# Editing a minibinder against a GGDEF-like protein

The starting design was a 63-residue minibinder that lay against a diguanylate cyclase (GGDEF)-like protein from Simplicispira metamorpha.

Target sequence: MLFCDVDRFKSINDTYGHAAGDEALRALANRIRACVGSNDVCARMGGDELLVILGGIHAVEDARQIEEKIRQAAERPIPVGHAEVNTSLSIGVALVEQGEEFDQVMARADTAMYEAKKNGRNMLVLVE

Starting binder: SREENARALGRILFEFSQKLREAGIPPGGAFYIDKEDFERFAERNEPVYRELAAQLREVLRRQ

In silico complex, binder last:
Amino acid sequence: MLFCDVDRFKSINDTYGHAAGDEALRALANRIRACVGSNDVCARMGGDELLVILGGIHAVEDARQIEEKIRQAAERPIPVGHAEVNTSLSIGVALVEQGEEFDQVMARADTAMYEAKKNGRNMLVLVE
Amino acid sequence: SREENARALGRILFEFSQKLREAGIPPGGAFYIDKEDFERFAERNEPVYRELAAQLREVLRRQ
């Protein structure tokens, strides 16, 4: 499970307005959609947070490739109206254990996301 | 609150993904940016997972 935070999202809203911020989120989500398959779920959790559930993963290496693809897609400039917005994602990654409840997985993913933000943003962190 | 509703939404989607995976049914690349996307997702999955679809619609109604 990936918990993603849009880096410096307030700055996007402050500079370009809330409509531009929402358009940037939609563009980021569409890029994530292009990186994932029919077994996966992506959703906006709140203001600037995205949730990705990778359902078709059979090996840690396959998950790592998809996660990096998402990070790379997000750091490409985003056209918003007549301007380009530059941002990135801070990504917390938690592997879902059998029988684990959402709140347990979310707590681990949230911790990892804060570590990504603390260590410079535009990165993914896995917490076991 | 908005944060509580977001957590409830995430929990429902997590449960959906696990149940669909256990049944060997792909989630259909579910994708939510706004309420209309979630309503379409719930409607698409209602014939198979009626209770979970009803829970999703209830959370969307509270937003």

On the binder's first helix, F14 sat among target I53, V96, F102 and V105, while R11 formed a salt bridge with target D103. The following loop ran along a target strand, making backbone hydrogen bonds from A30 to target C42 and from Y32 to target C42 and R44. The binder's second helix rested F38 on target A43.

Every structure here, and every gain, loss or tie, was computed rather than measured. Each mutant was compared with the parent, the best design up to that point.

## F14L+R21W

F14L+R21W ranked about level with the parent, which was retained. Leucine kept most of F14's hydrophobic partners but lost target V105. Tryptophan leaned on target G55, G56 and H58, where arginine had made little contact. A loss and a gain may have cancelled.

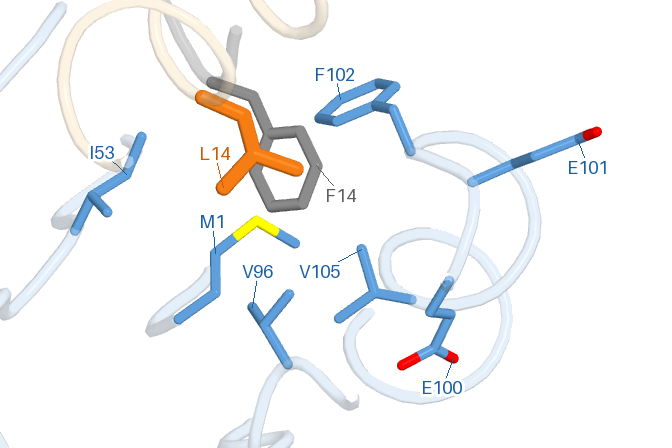
F14L near target I53, V96, F102 and V105, with the old side chain gray, the new one orange and target residues blue. Dashes in these pictures mark polar contacts in a single prediction; the description keeps to bonds found in a majority of the models.

## F31A

F31A was predicted to bind worse. The loop's phenylalanine had lain against target A29, R33 and C42, and the mutant could not be placed reliably. A methyl group probably filled too little of that space.

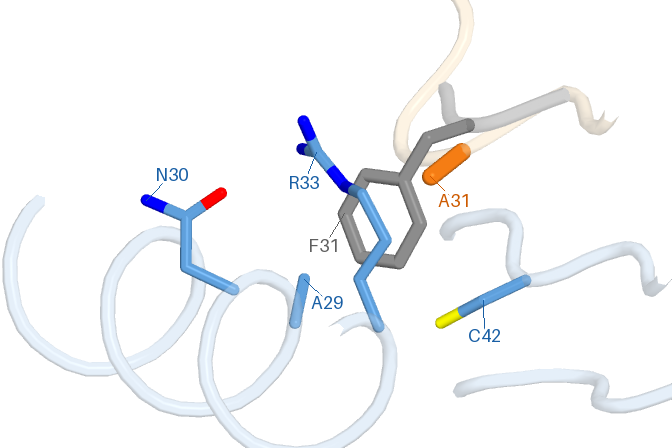
F31A with target A29, N30, R33 and C42.

## L13K+D34E

The predicted effect of L13K+D34E was negative, and its pose was uncertain. Lysine brought charge to a first-helix position that grazed hydrophobic target A43 and I53. Glutamate lengthened the loop side chain that had paired with target R26. Either could have been responsible.

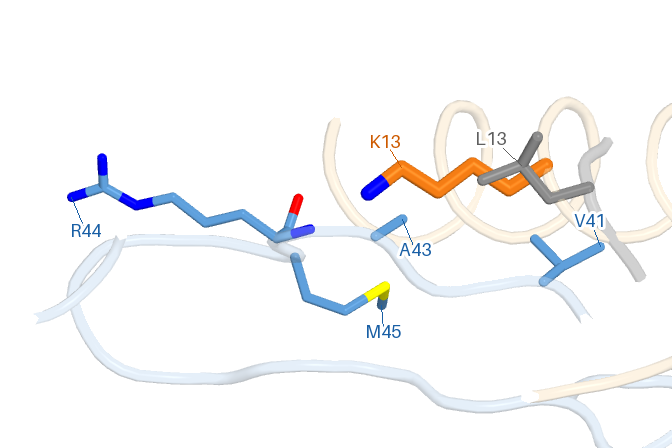
L13K, laid onto the earlier design's pose, with target V41, A43, R44 and M45.

## Y32L

Y32L ranked far better and became the parent. Leucine preserved the backbone bonds to target C42 and R44 and the contact with target A43. Elsewhere, binder P27 left target V41 and binder G28 lost its bond to target S38. These contacts do not explain the gain, though a smaller, nonaromatic side chain may have fitted the strand more easily.

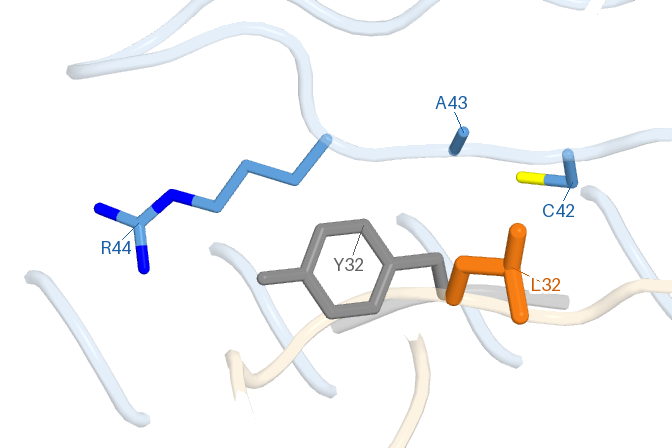
Y32L with target C42, A43 and R44.

## G10A+L32F

G10A+L32F was expected to reduce affinity sharply. Alanine pressed the first helix more firmly against target M45 and F102, while phenylalanine kept leucine's strand contacts. The added methyl or the restored ring could have crowded the interface, but their effects were not separated.

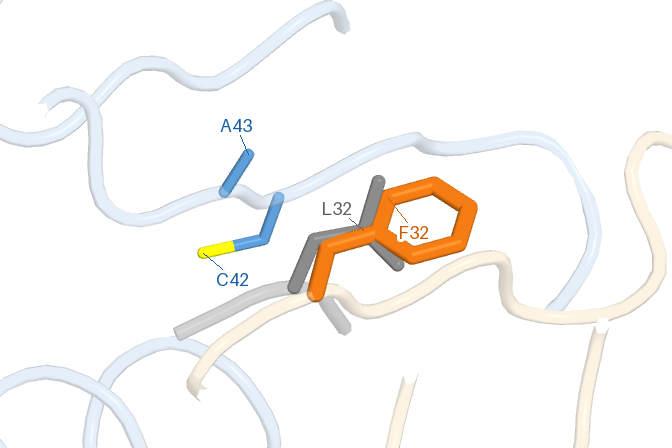
L32F with target C42 and A43.

## R21Q

R21Q left predicted binding essentially unchanged and was not kept. In this parent, the first-helix arginine hydrogen-bonded to the backbone of target G55, which glutamine only brushed. That bond apparently contributed little.

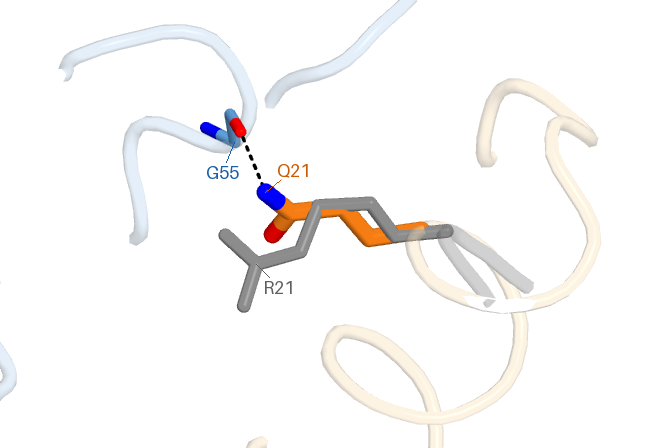
R21Q with target G55.

## A30F+F38D

A30F+F38D was predicted to bind much worse, with no dependable pose. A bulky ring replaced the loop alanine that lay against target V41 and bonded to target C42, and a carboxylate replaced the ring covering target A43. Crowding and lost hydrophobic contact were both plausible causes.

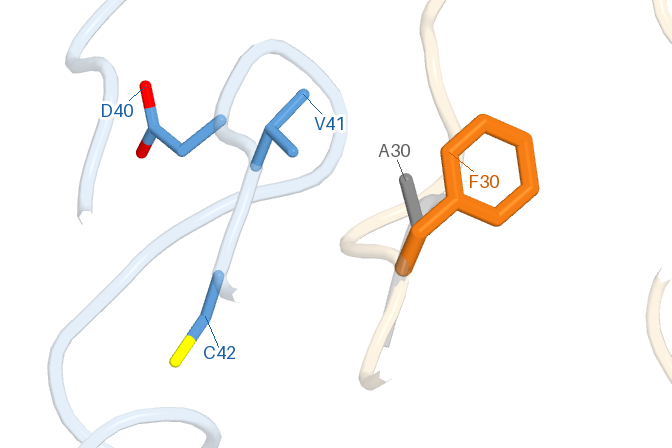
A30F with target D40, V41 and C42.

## I33D

I33D ranked worse. The loop isoleucine had rested against target A29 and R44, whereas aspartate formed salt bridges with target R26 and R44. Meanwhile, binder A30 lost its contacts with target V41 and C42. Exposed charge pairs compete with water, so they may not have repaid the lost hydrophobic contact.

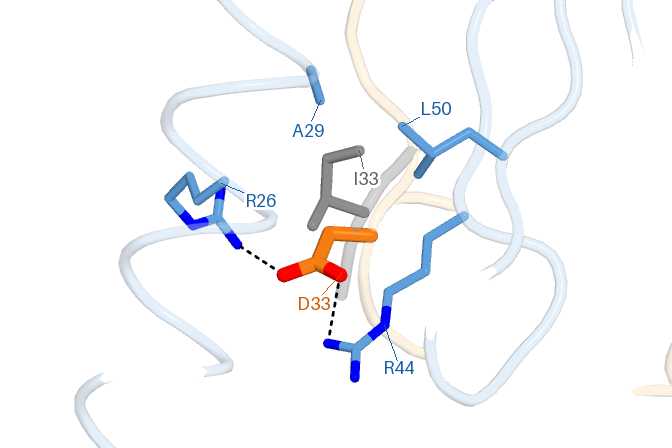
I33D with target R26, A29, R44 and L50.

## G29F

G29F had a strongly negative predicted effect. Phenylalanine reached target V41, but glycine's backbone bond to target S38 disappeared, as did the contact between binder S17 and target I53. The large ring probably disturbed how both loop and helix sat.

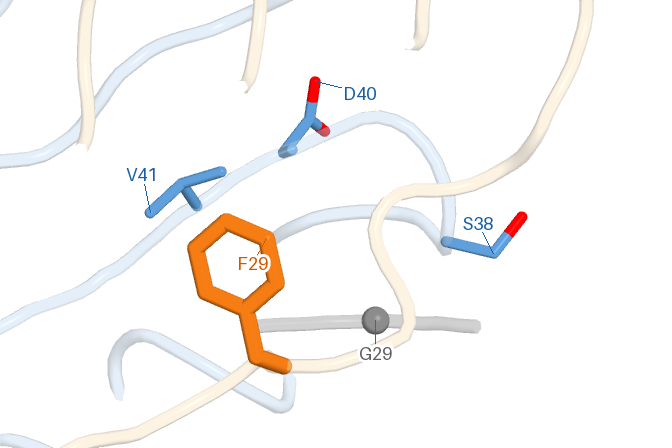
G29F with target S38, D40 and V41.

## L13Y+R21K

L13Y+R21K was expected to reduce affinity. Tyrosine went beyond leucine's light contact, meeting target A43 and L51 and hydrogen-bonding to the backbone of target R44. Lysine lost arginine's bond to target G55. Since R21Q had lost that bond harmlessly, tyrosine was the likelier cause, although it was never tried alone.

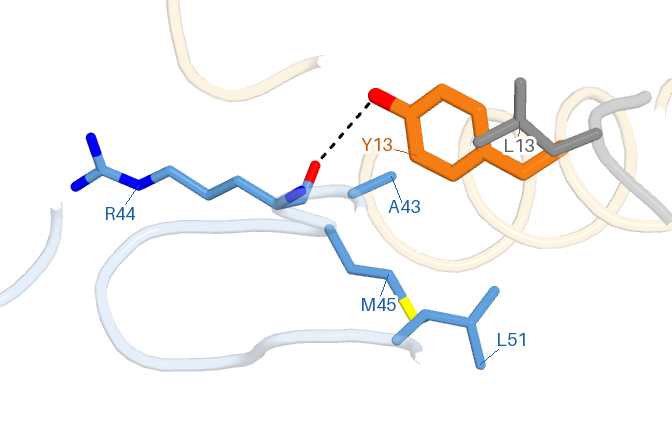
L13Y with target A43, R44, M45 and L51.

## L9R

L9R was predicted to bind worse. This first-helix leucine had only skimmed target R44 and M45, and arginine added a hydrogen bond to the M45 backbone. The contacts offer no clear explanation, though positive charge near target R44 may have been unfavorable.

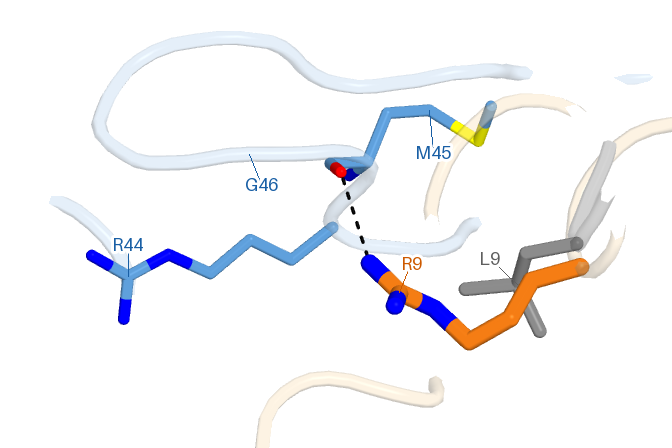
L9R with target R44, M45 and G46.

## G29D+A30D

G29D+A30D was expected to enhance affinity and became the parent. The loop gave up backbone bonds to target S38 and C42. Instead, the backbones of binder G28 and D30 hydrogen-bonded to target R33, and binder F31 gained contact with target I32. Binder D29 itself made little contact. An acidic loop plausibly suited the nearby arginine, but neither edit could be credited alone.

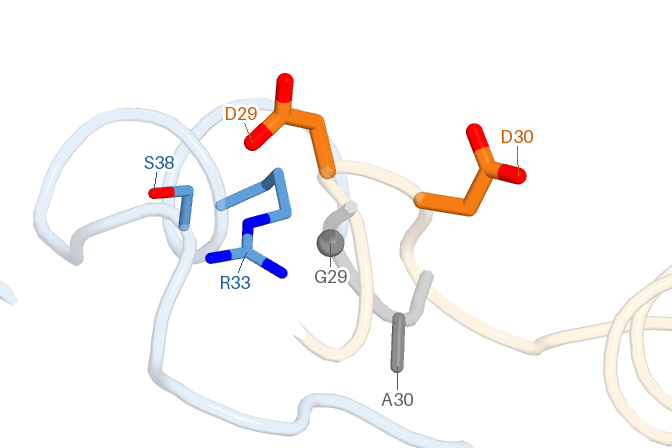
A30D and G29D with target R33 and S38, the old binder laid onto the new pose.

## S17L

S17L ranked far worse. Serine had sat against target I53, and leucine reached target V41 as well. However, binder F14 lost target I53, and binder G28 lost its bond to target R33. Although the patch was hydrophobic, leucine seemed too large for the gap under the first helix.

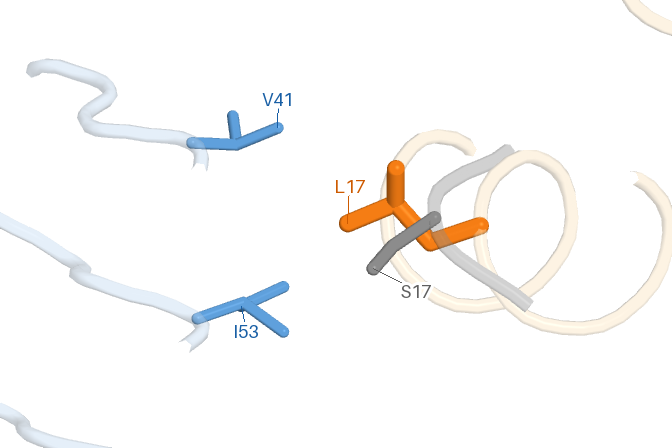
S17L with target V41 and I53.

## G28P+L32F

The predicted effect of G28P+L32F was strongly negative. Proline, which restricts backbone shape, lost glycine's bond to target R33. Phenylalanine kept the strand contacts, but binder F38 left target A43. This second large drop involving L32F cast suspicion on the ring without isolating it.

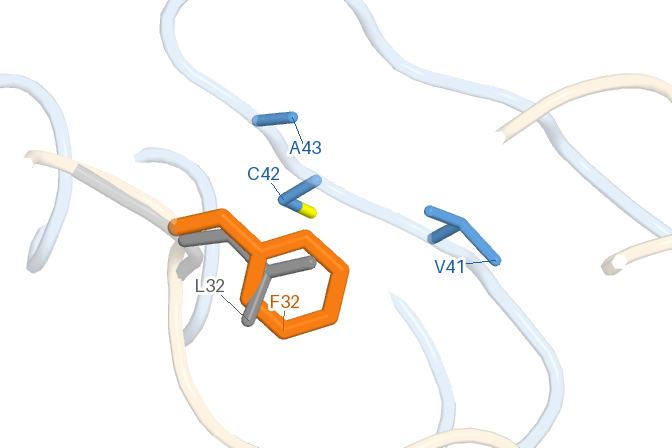
L32F with target V41, C42 and A43.

## F14R+I33V

F14R+I33V was predicted to bind far worse and could not be positioned with confidence. Arginine put charge where F14 had met the hydrophobic patch around target I53 and F102. Valine shortened the side chain lying against target R26 and A29. The charge seemed the more disruptive change, though neither was tried alone.

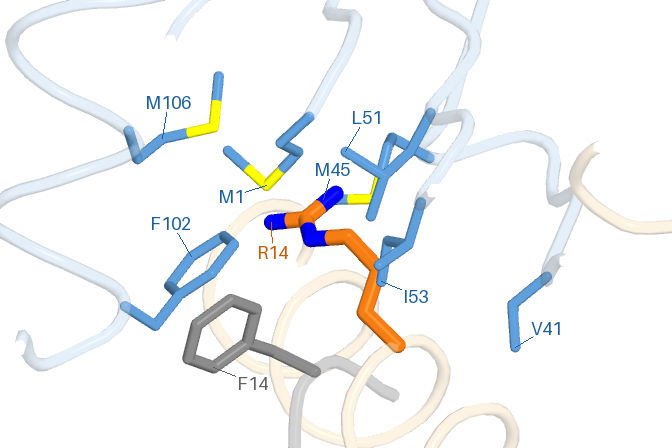
F14R, laid onto the earlier design's pose, with target L51, I53, F102 and M106.

## R7Y

R7Y had a neutral predicted effect, so the parent stayed. Tyrosine kept the first-helix arginine's contact with target M106, added target F102 and hydrogen-bonded to target D103. Binder P27, however, left target S38. A broader footprint here brought no net benefit.

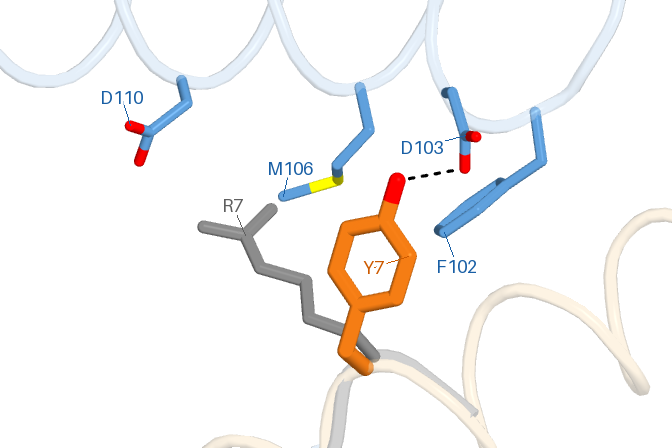
R7Y with target F102, D103, M106 and D110.

## R7Y+F31Y

R7Y+F31Y ranked far worse. Y7 made the same contacts as in the neutral single mutant, which pointed to F31Y. Phenylalanine had nestled among target A29, I32, C42, A43 and L50, whereas tyrosine lay against target N30 and R33, and binder D30 lost its bond to that arginine. The hydroxyl probably kept the ring out of the hydrophobic pocket.

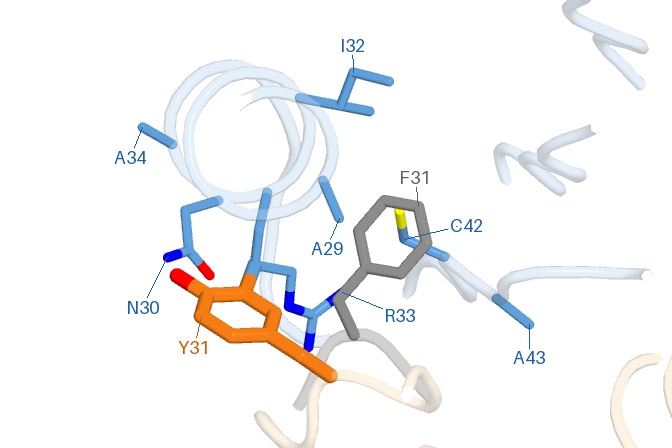
F31Y with target A29, N30, I32, R33, C42 and A43.

## The final design

The best design carried Y32L and G29D+A30D. It ranked far better than the start, and its interface was predicted with confidence.

Final binder: SREENARALGRILFEFSQKLREAGIPPGDDFLIDKEDFERFAERNEPVYRELAAQLREVLRRQ

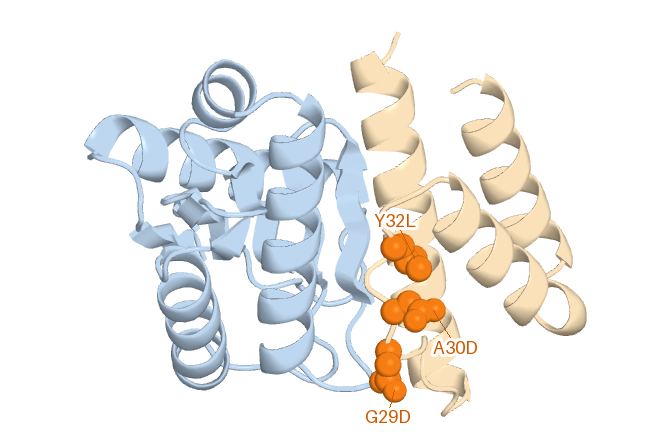
The final complex, with the target pale blue, the binder pale orange and side chains that differ from the start as orange spheres.

## What this target wants from a binder

The predictions favored a loop that paired with the target strand at C42 and R44 and filled the neighboring hydrophobic pocket. At binder position 31, that meant phenylalanine over alanine or tyrosine. They favored leucine over an aromatic ring at binder position 32, isoleucine over aspartate at 33, and aspartates together at 29 and 30, near target R33.

On the binder's first helix, the better-ranked designs kept hydrophobic F14 against target I53, V96, F102 and V105, with a small residue at 17. They also retained the salt bridges from binder R11 to target D103 and binder D34 to target R26, and binder F38 against target A43, though none of these was probed alone. Binder positions 7 and 21 appeared tolerant.

The predictions argued against bulk at binder positions 17 and 29, arginine at 9 and, less certainly, charge facing hydrophobic surfaces. Several mutants gained hydrogen bonds or salt bridges yet ranked worse, so a new contact was no guarantee of better predicted binding.